# Single mutations in a nanobody against an Asgard MoaD/ThiS family protein

Target, a MoaD/ThiS family protein from the Asgard group (possibly one domain of it): MNIFIHCFGQVRTITNEAKLSIDVPEGSSITQAIDIFVKKFGEELEKLLYREGKLRDFYSIQIDRNNVRNDELSDTKVEMDQTISIIPFVSGG

Starting nanobody (VHH): QVQLQESGGGLVQPGGSLRLSCAASGSDISLSILGWYRQPPGKQREWVATIFPDDKANYADSVKGRFAISRDNAKNTVYLQMNDLKPEDTAVYYCNAFRDERNSWGQGTQVTVSS

Computed backbone of the complex, before any changes:
């Protein structure tokens, strides 16, 4: 199943793309899709996005430009061709 | 590369139960995302269930509460327990493994639910 990741700040620097397409298994939650994305780019992205195996809480997550609360990410399924945006709230603004 | 082989399909009456097995070889499944899909007669393949490396499982609405996906990493095997089977569950069931952006598929096992 195809989805898109919209990258900002240092995430975009690591991916070298503002928006990229990734394949995820059907039935993936947002947290599971982000984990697949992180594994694609390795330890550098993992350290940037995660602390102690969890997404850092200063990232705001959107699906198709709608905010998703951090406590709902693991219970929200992503659908085909949707865009997940990973937005740093205080990324040196 | 992982190789997958399904077993446990067959003919069952409505309301009955079956347990499908999918044996993996060539690679360890502990880090793979594992799934079951099915292809009903004359229809496209549809998603049934997915289990992640942390053992969290997700299900299609049509099977939720009736089917359970599980894995046994020591046996390198994924299972689908199917309860309360209905005629609309008749399909070829395929095991799938996803790792490192690659999909591997089994050959399929036929499940037929008929009175």
């Amino acid at each position: 199943m195809n989805i898109f990741i919209h990258c900002f700040g240092q995430v975009r620097t690591i991916t070298n793309e503002a928006k990229l397409s990734i394949d995820v298994p059907e039935g993936s939650s947002i947290t599971q899709a982000i984990d697949i994305f992180v594994k694609k780019f390795g330890e550098e992205l993992e350290k940037l996005l995660y602390r102690e195996g969890k997404l850092r809480d200063f990232y705001s997550i959107q699906i198709d430009r709608n905010n998703v609360r951090n406590d709902e990410l693991s219970d929200t399924k992503v659908e085909m061709d949707q865009t997940i945006s990973i937005i740093p709230f205080v990324s040196g603004g | 590369q992982v190789q997958l082989q399904e077993s446990g399909g067959g003919l069952v009456q409505p309301g009955g139960s079956l347990r499908l097995s999918c044996a993996a070889s060539g690679s360890d499944i502990s880090l793979s995302i594992l799934g079951w899909y099915r292809q009903p007669p004359g229809k496209q393949r549809e998603w049934v269930a997915t289990i992640f490396p942390d053992d969290k499982a997700n299900y299609a609405d049509s099977v939720k509460g009736r089917f359970a996906i599980s894995r046994d990493n020591a046996k390198n095997t994924v299972y689908l327990q199917m309860n309360d089977l209905k005629p609309e569950d008749t399909a070829v069931y395929y095991c799938n493994a996803f790792r490192d952006e690659r999909n591997s598929w089994g050959q399929g096992t036929q499940v037929t639910v008929s009175s």

The site ran from target strand residues I22, D23 and V24 through loop residues P25, E26, G27 and S28. It also took in Q32, I36 and K40 on a helix, and K77 in another loop. Numbering is sequential along each chain and follows no antibody scheme. All structures and binding changes described here were computed, not measured.

In the starting complex, nanobody residues I33, F52 and F98 lay against a patch formed by target D23, P25, S28, Q32 and I36. The nanobody's W47, T50 and N58 hydrogen-bonded to the target backbone at E26 and G27. At the margins, its Y59 backbone bonded to target K77, and its E101 paired with target K40. Each step made one nanobody mutation in the baseline, meaning the best design up to that point.

## Step 1: I33V

I33, in CDR1, rested against target P25 and I36. Shortening it to valine left predicted binding about the same, and the baseline kept isoleucine. V33 still met P25 but no longer reached I36, which suggested that this contact with I36 was worth little.

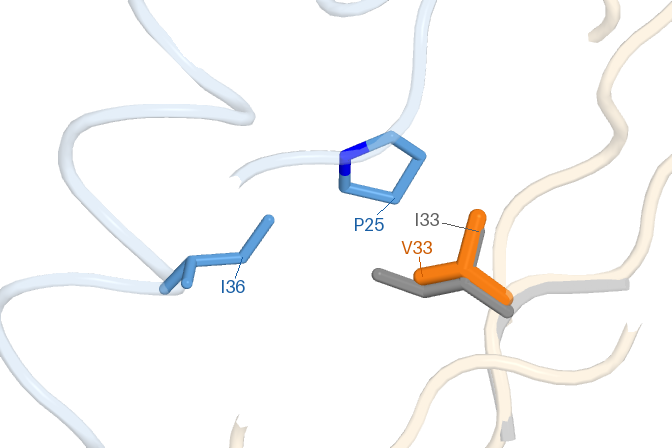
I33V with target P25 and I36, showing the old side chain in gray, the new one in orange and target residues in blue, as in all close-ups. In every panel, a dashed line is a polar contact in that particular model; only those that persist from model to model count as bonds in the text.

## Step 2: K56V

K56, in CDR2, only grazed target Q32. The valine variant was predicted to bind far more weakly and was discarded. No reliable placement on the target emerged for it. So slight an original contact did not explain the loss, although a β-branched residue may have altered the shape of CDR2.

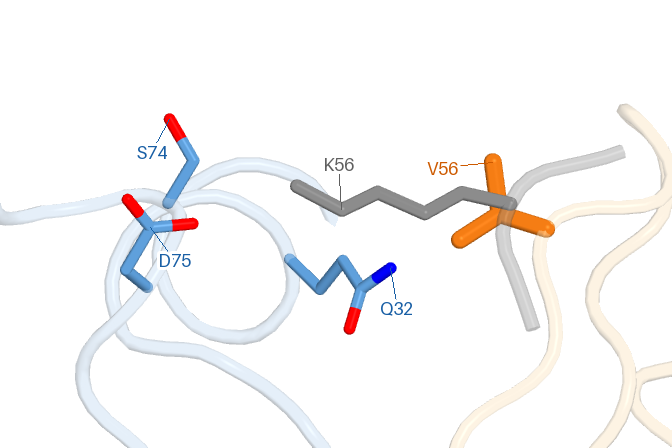
K56V with target Q32, S74 and D75.

## Step 3: F98W

F98, in CDR3, lay across target D23, P25 and I36. With tryptophan there, the nanobody was predicted to bind more tightly, and F98W entered the baseline.

W98 kept the contacts with P25 and I36, added one with V24 and hydrogen-bonded to D23. An indole offers a broad nonpolar face and an NH donor, a combination that probably suited a hydrophobic patch bordered by an aspartate. Nearby, nanobody I33 lost its contact with I36.

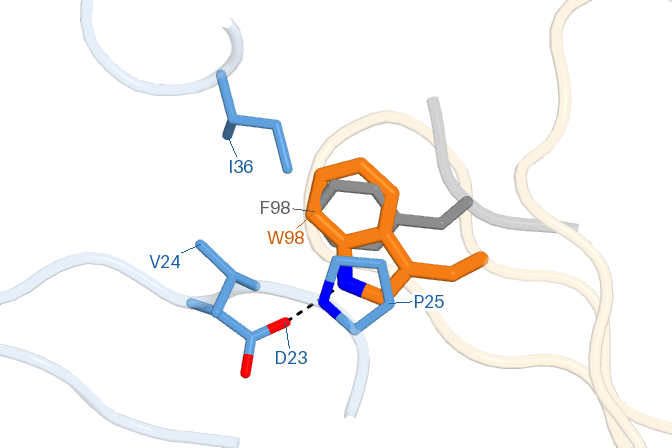
F98W with target D23, V24, P25 and I36.

## Step 4: T50H

T50, in CDR2, hydrogen-bonded to the backbone of target E26. Histidine gave a variant predicted to bind more weakly, so threonine stayed. The nanobody adopted a different pose, in which H50 touched target Q32 and D35 and hydrogen-bonded to D35. The ring may have been too bulky for the space beside E26, and the new contacts apparently did not make up for the original arrangement.

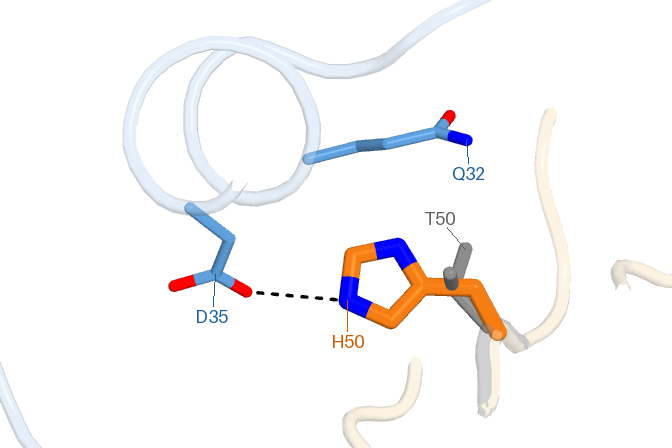
T50H with target Q32 and D35, the previous nanobody superimposed on the variant's pose.

## Step 5: N58Y

N58, also in CDR2, formed hydrogen bonds with target Q32 and the backbone of G27. The tyrosine variant was predicted to bind much more weakly and was not kept. Its position on the target was uncertain. A compact amide can donate and accept hydrogen bonds at short range, and a long aromatic side chain was probably unable to do that job so close to the loop.

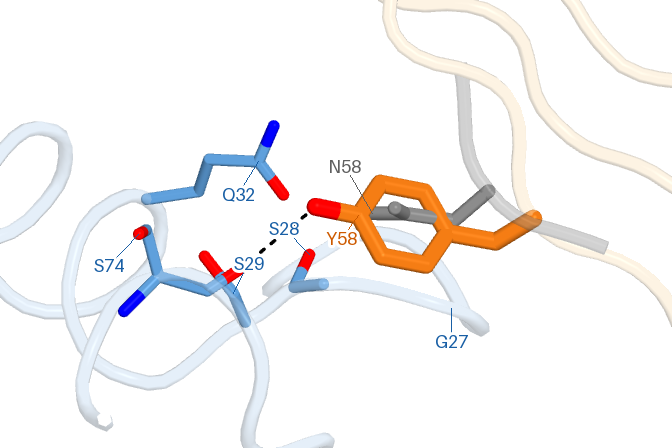
N58Y with target G27, S28, S29, Q32 and S74.

## Step 6: E101R

In the baseline, CDR3 residue E101 touched target D23 and formed a salt bridge with K40. Reversing its charge with arginine produced a design expected to bind far more weakly, and glutamate was retained. No dependable complex was obtained. The mutation removed the salt bridge partner of K40 and would have put a positive charge beside it, a likely source of repulsion.

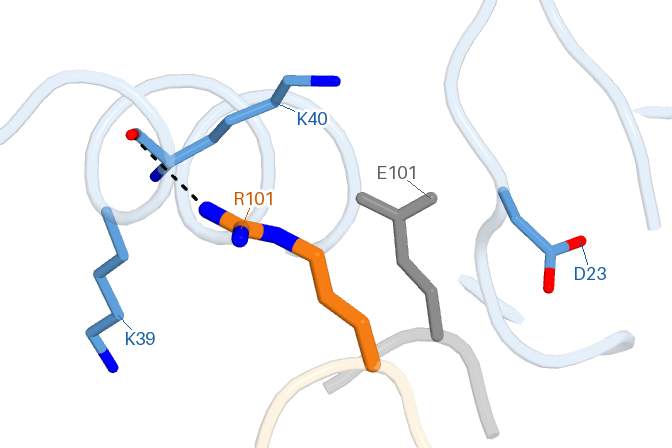
E101R with target D23, K39 and K40.

## Step 7: F52Y

The ring of F52, in CDR2, sat against target S28 and Q32. Tyrosine added only a hydroxyl, yet the variant was predicted to bind much more weakly and was rejected. It could not be placed with confidence. The ring may have fitted too closely to leave room for a hydroxyl, or the polar group may have lacked a partner.

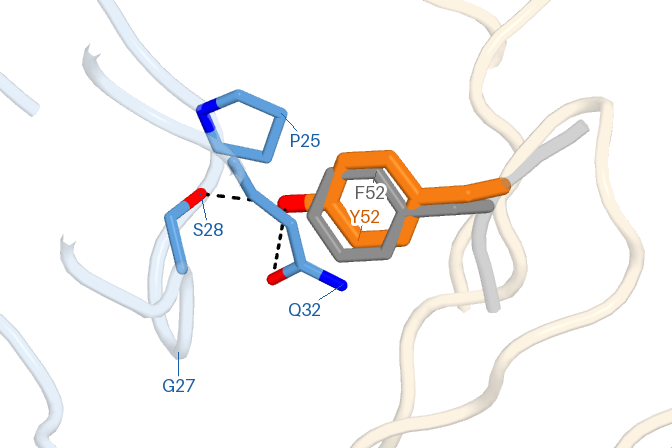
F52Y with target P25, G27, S28 and Q32.

## Step 8: I33F

With W98 in place, I33 contacted only target P25. Enlarging it to phenylalanine gave a nanobody predicted to bind more weakly, and the baseline was unchanged. F33 touched both P25 and I36, so recovering the I36 contact brought no net benefit. One possibility was that the ring crowded nanobody W98, which lay against the same target residues.

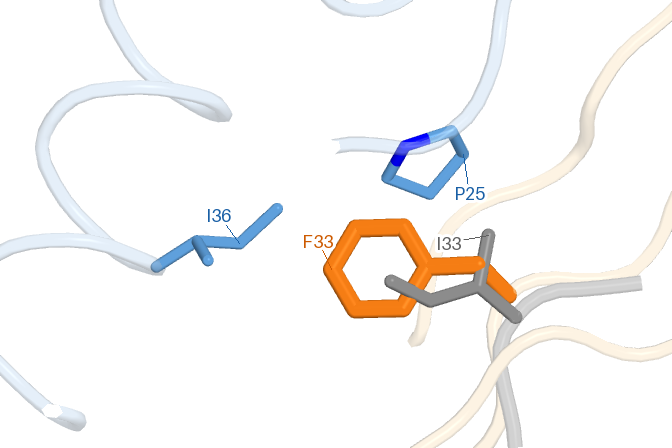
I33F with target P25 and I36.

## Step 9: F52N

F52, still against target S28 and Q32, was next replaced by asparagine. This variant was predicted to bind far more weakly and was dropped. Its binding mode was left unresolved. Together with F52Y, the result suggested that the position needed a sizeable nonpolar surface, and that polar groups were unwelcome even though the target neighbors were polar.

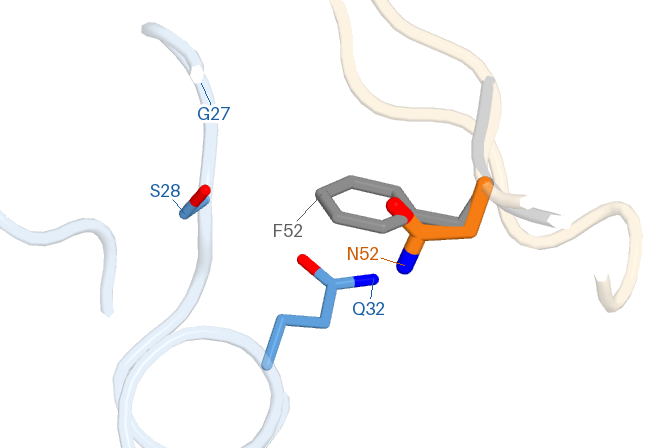
F52N with target G27, S28 and Q32, the variant superimposed on the earlier design's pose.

## Step 10: I33V

I33, touching target P25, was again shortened to valine, now in the presence of W98. This time the variant was predicted to bind more tightly, and I33V joined F98W in the baseline.

V33 kept the P25 contact, and nanobody F52 gained one with the same proline. The smaller side chain may have let the neighboring aromatic rings settle around P25. Because F98W was the only difference from step 1, the value of valine appeared to depend on the residue at position 98.

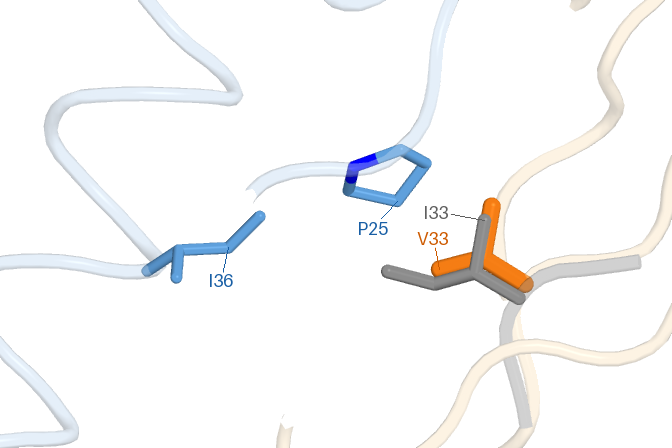
I33V with target P25 and I36.

## Step 11: N103L

N103, in CDR3, made only a marginal contact with target D23. The leucine variant was predicted to bind more weakly and was set aside. L103 had no persistent contact with the target, so the added hydrophobic surface apparently found nothing to cover. The contacts alone did not account for the decline.

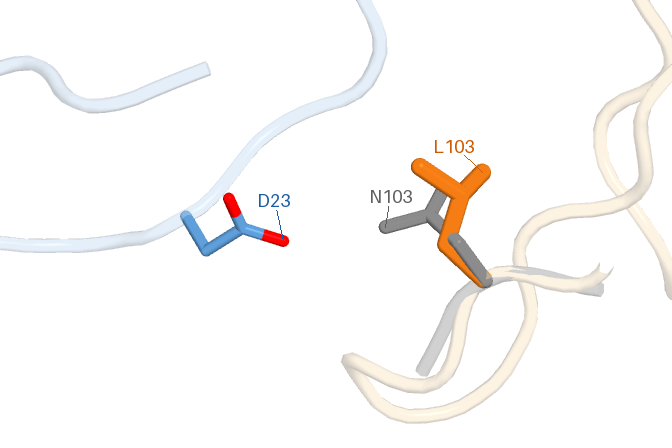
N103L with target D23.

## Step 12: E101Y

E101, lying against target D23 and paired with K40, was changed to tyrosine. Predicted binding was essentially unchanged, and the baseline kept glutamate.

Y101 spread over target I22, D23, I36 and K40 and hydrogen-bonded to the backbone of I36. This broader packing and the new hydrogen bond seemed to offset the lost salt bridge. A negative charge was therefore not the only workable choice here.

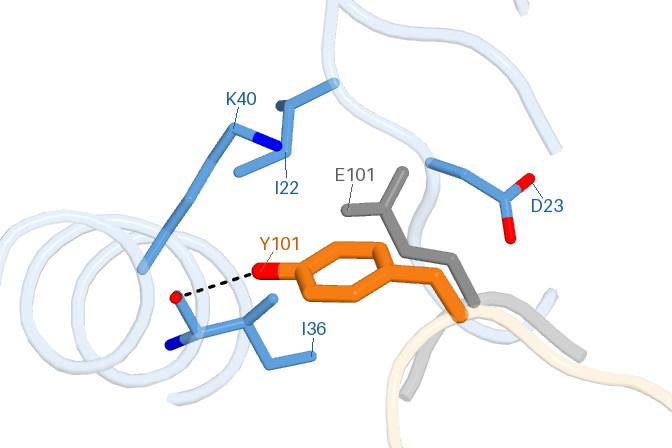
E101Y with target I22, D23, I36 and K40.

## Step 13: T50N

T50, hydrogen-bonded to the target E26 backbone, was replaced by asparagine. The resulting nanobody was predicted to bind more tightly, and T50N was carried forward with I33V and F98W.

N50 preserved the bond to E26 while its neighbors adjusted. Nanobody N58 now rested against target G27 instead of hydrogen-bonding to its backbone, and F52 lost contact with target S28. These changes did not clearly explain the gain. The amide may have reached the E26 backbone with better geometry than threonine, without the bulk of histidine.

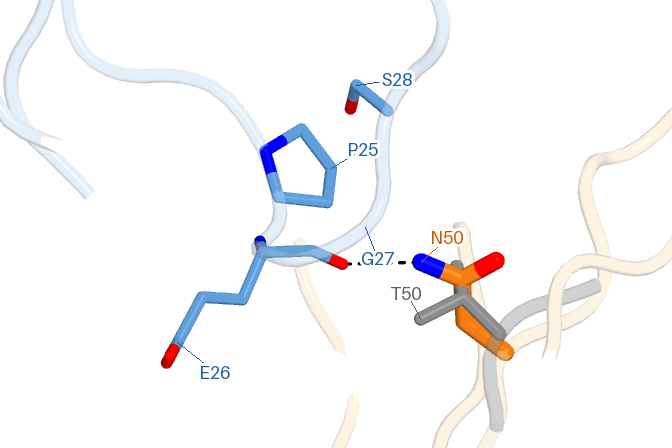
T50N with target P25, E26, G27 and S28.

## Step 14: E101I

By this point E101 hydrogen-bonded to the backbone of target D23, besides touching that residue and pairing with K40. With isoleucine, the design was expected to bind much more weakly, so glutamate remained.

I101 merely brushed D23, and framework residue Y37 of the nanobody lost a contact with target E26. Isoleucine offered neither the polar interactions of glutamate nor the reach and hydroxyl of tyrosine, which probably left nothing to replace the salt bridge.

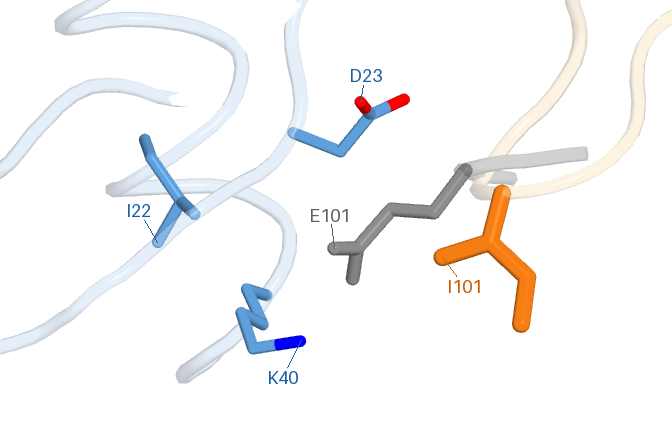
E101I with target I22, D23 and K40.

## Step 15: V33F

V33, resting on target P25, was enlarged to phenylalanine. The variant was predicted to bind far more weakly, and valine was kept. No well-defined complex emerged. As in step 8, the outcome was consistent with too little room for another ring beside nanobody F52 and W98.

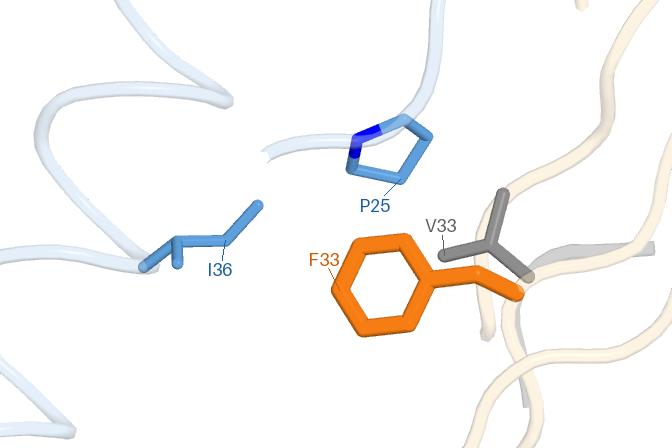
V33F with target P25 and I36, the variant superimposed on the earlier design's pose.

## Step 16: W98N

W98 covered target V24, P25 and I36 and hydrogen-bonded to D23. Asparagine in its place yielded a design predicted to bind much more weakly, which was not adopted. Where it sat on the target could not be established. Asparagine can also donate a hydrogen bond, so the loss suggested that the large aromatic surface, which phenylalanine had partly supplied, was central at this position.

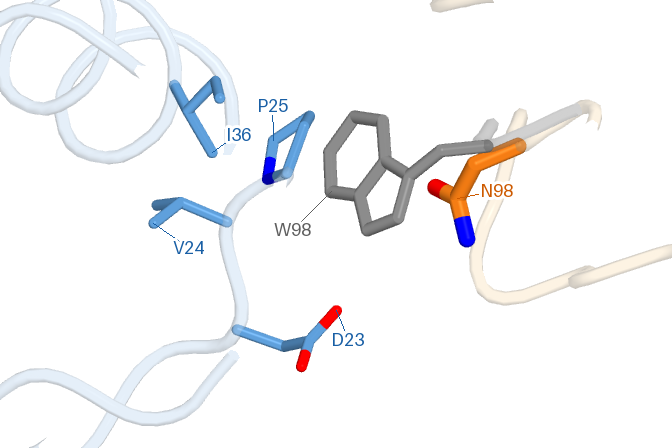
W98N with target D23, V24, P25 and I36, the variant superimposed on the earlier design's pose.

## The resulting design

The best design, I33V/T50N/F98W, had this sequence: QVQLQESGGGLVQPGGSLRLSCAASGSDISLSVLGWYRQPPGKQREWVANIFPDDKANYADSVKGRFAISRDNAKNTVYLQMNDLKPEDTAVYYCNAWRDERNSWGQGTQVTVSS

It was predicted to bind far more tightly than the starting nanobody, and its interface was modelled with confidence.

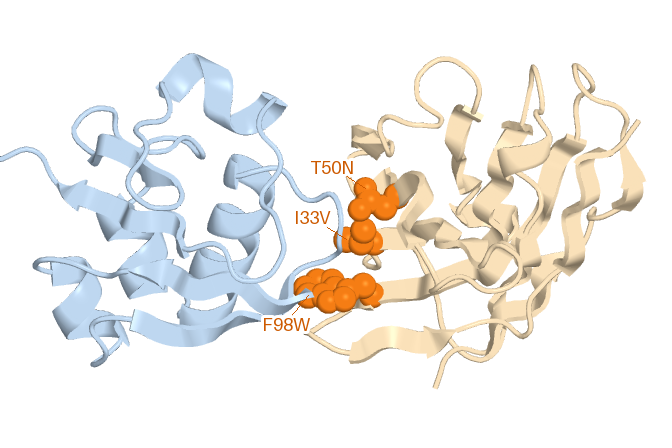
The whole final complex, with the target in pale blue, the nanobody in pale orange and the side chains that differ from the start as orange spheres.

## What the predictions favored for this target

Framework residues supported the modelled interface. Nanobody Y37 touched target E26, while W47 bonded to the E26 backbone and lay against E26, G27 and K77. Target K77 also met the Y59 backbone and formed a salt bridge with nanobody D61, with the like charge of K64 close by. None of these nanobody positions was mutated, so their importance remained untested.

Around target P25, the predictions favored a close-fitting group of nonpolar side chains. Tryptophan was best at nanobody position 98, where it covered P25 and I36 and bonded to D23. Position 52 needed phenylalanine over tyrosine or asparagine. Position 33 did best with the small valine once W98 was present, and poorly with phenylalanine.

Along the target backbone at E26 and G27, and at Q32, they favored compact hydrogen-bonding residues: asparagine at both 50 and 58. Facing target K40, position 101 did about equally well with a salt-bridging glutamate or a broadly packing tyrosine.

The predictions argued against the bulkier rings tried at 50 and 58, a small polar residue at 98, and arginine or isoleucine at 101. They also argued against the hydrophobic replacements tried for K56 and N103, even though those residues hardly contacted the target.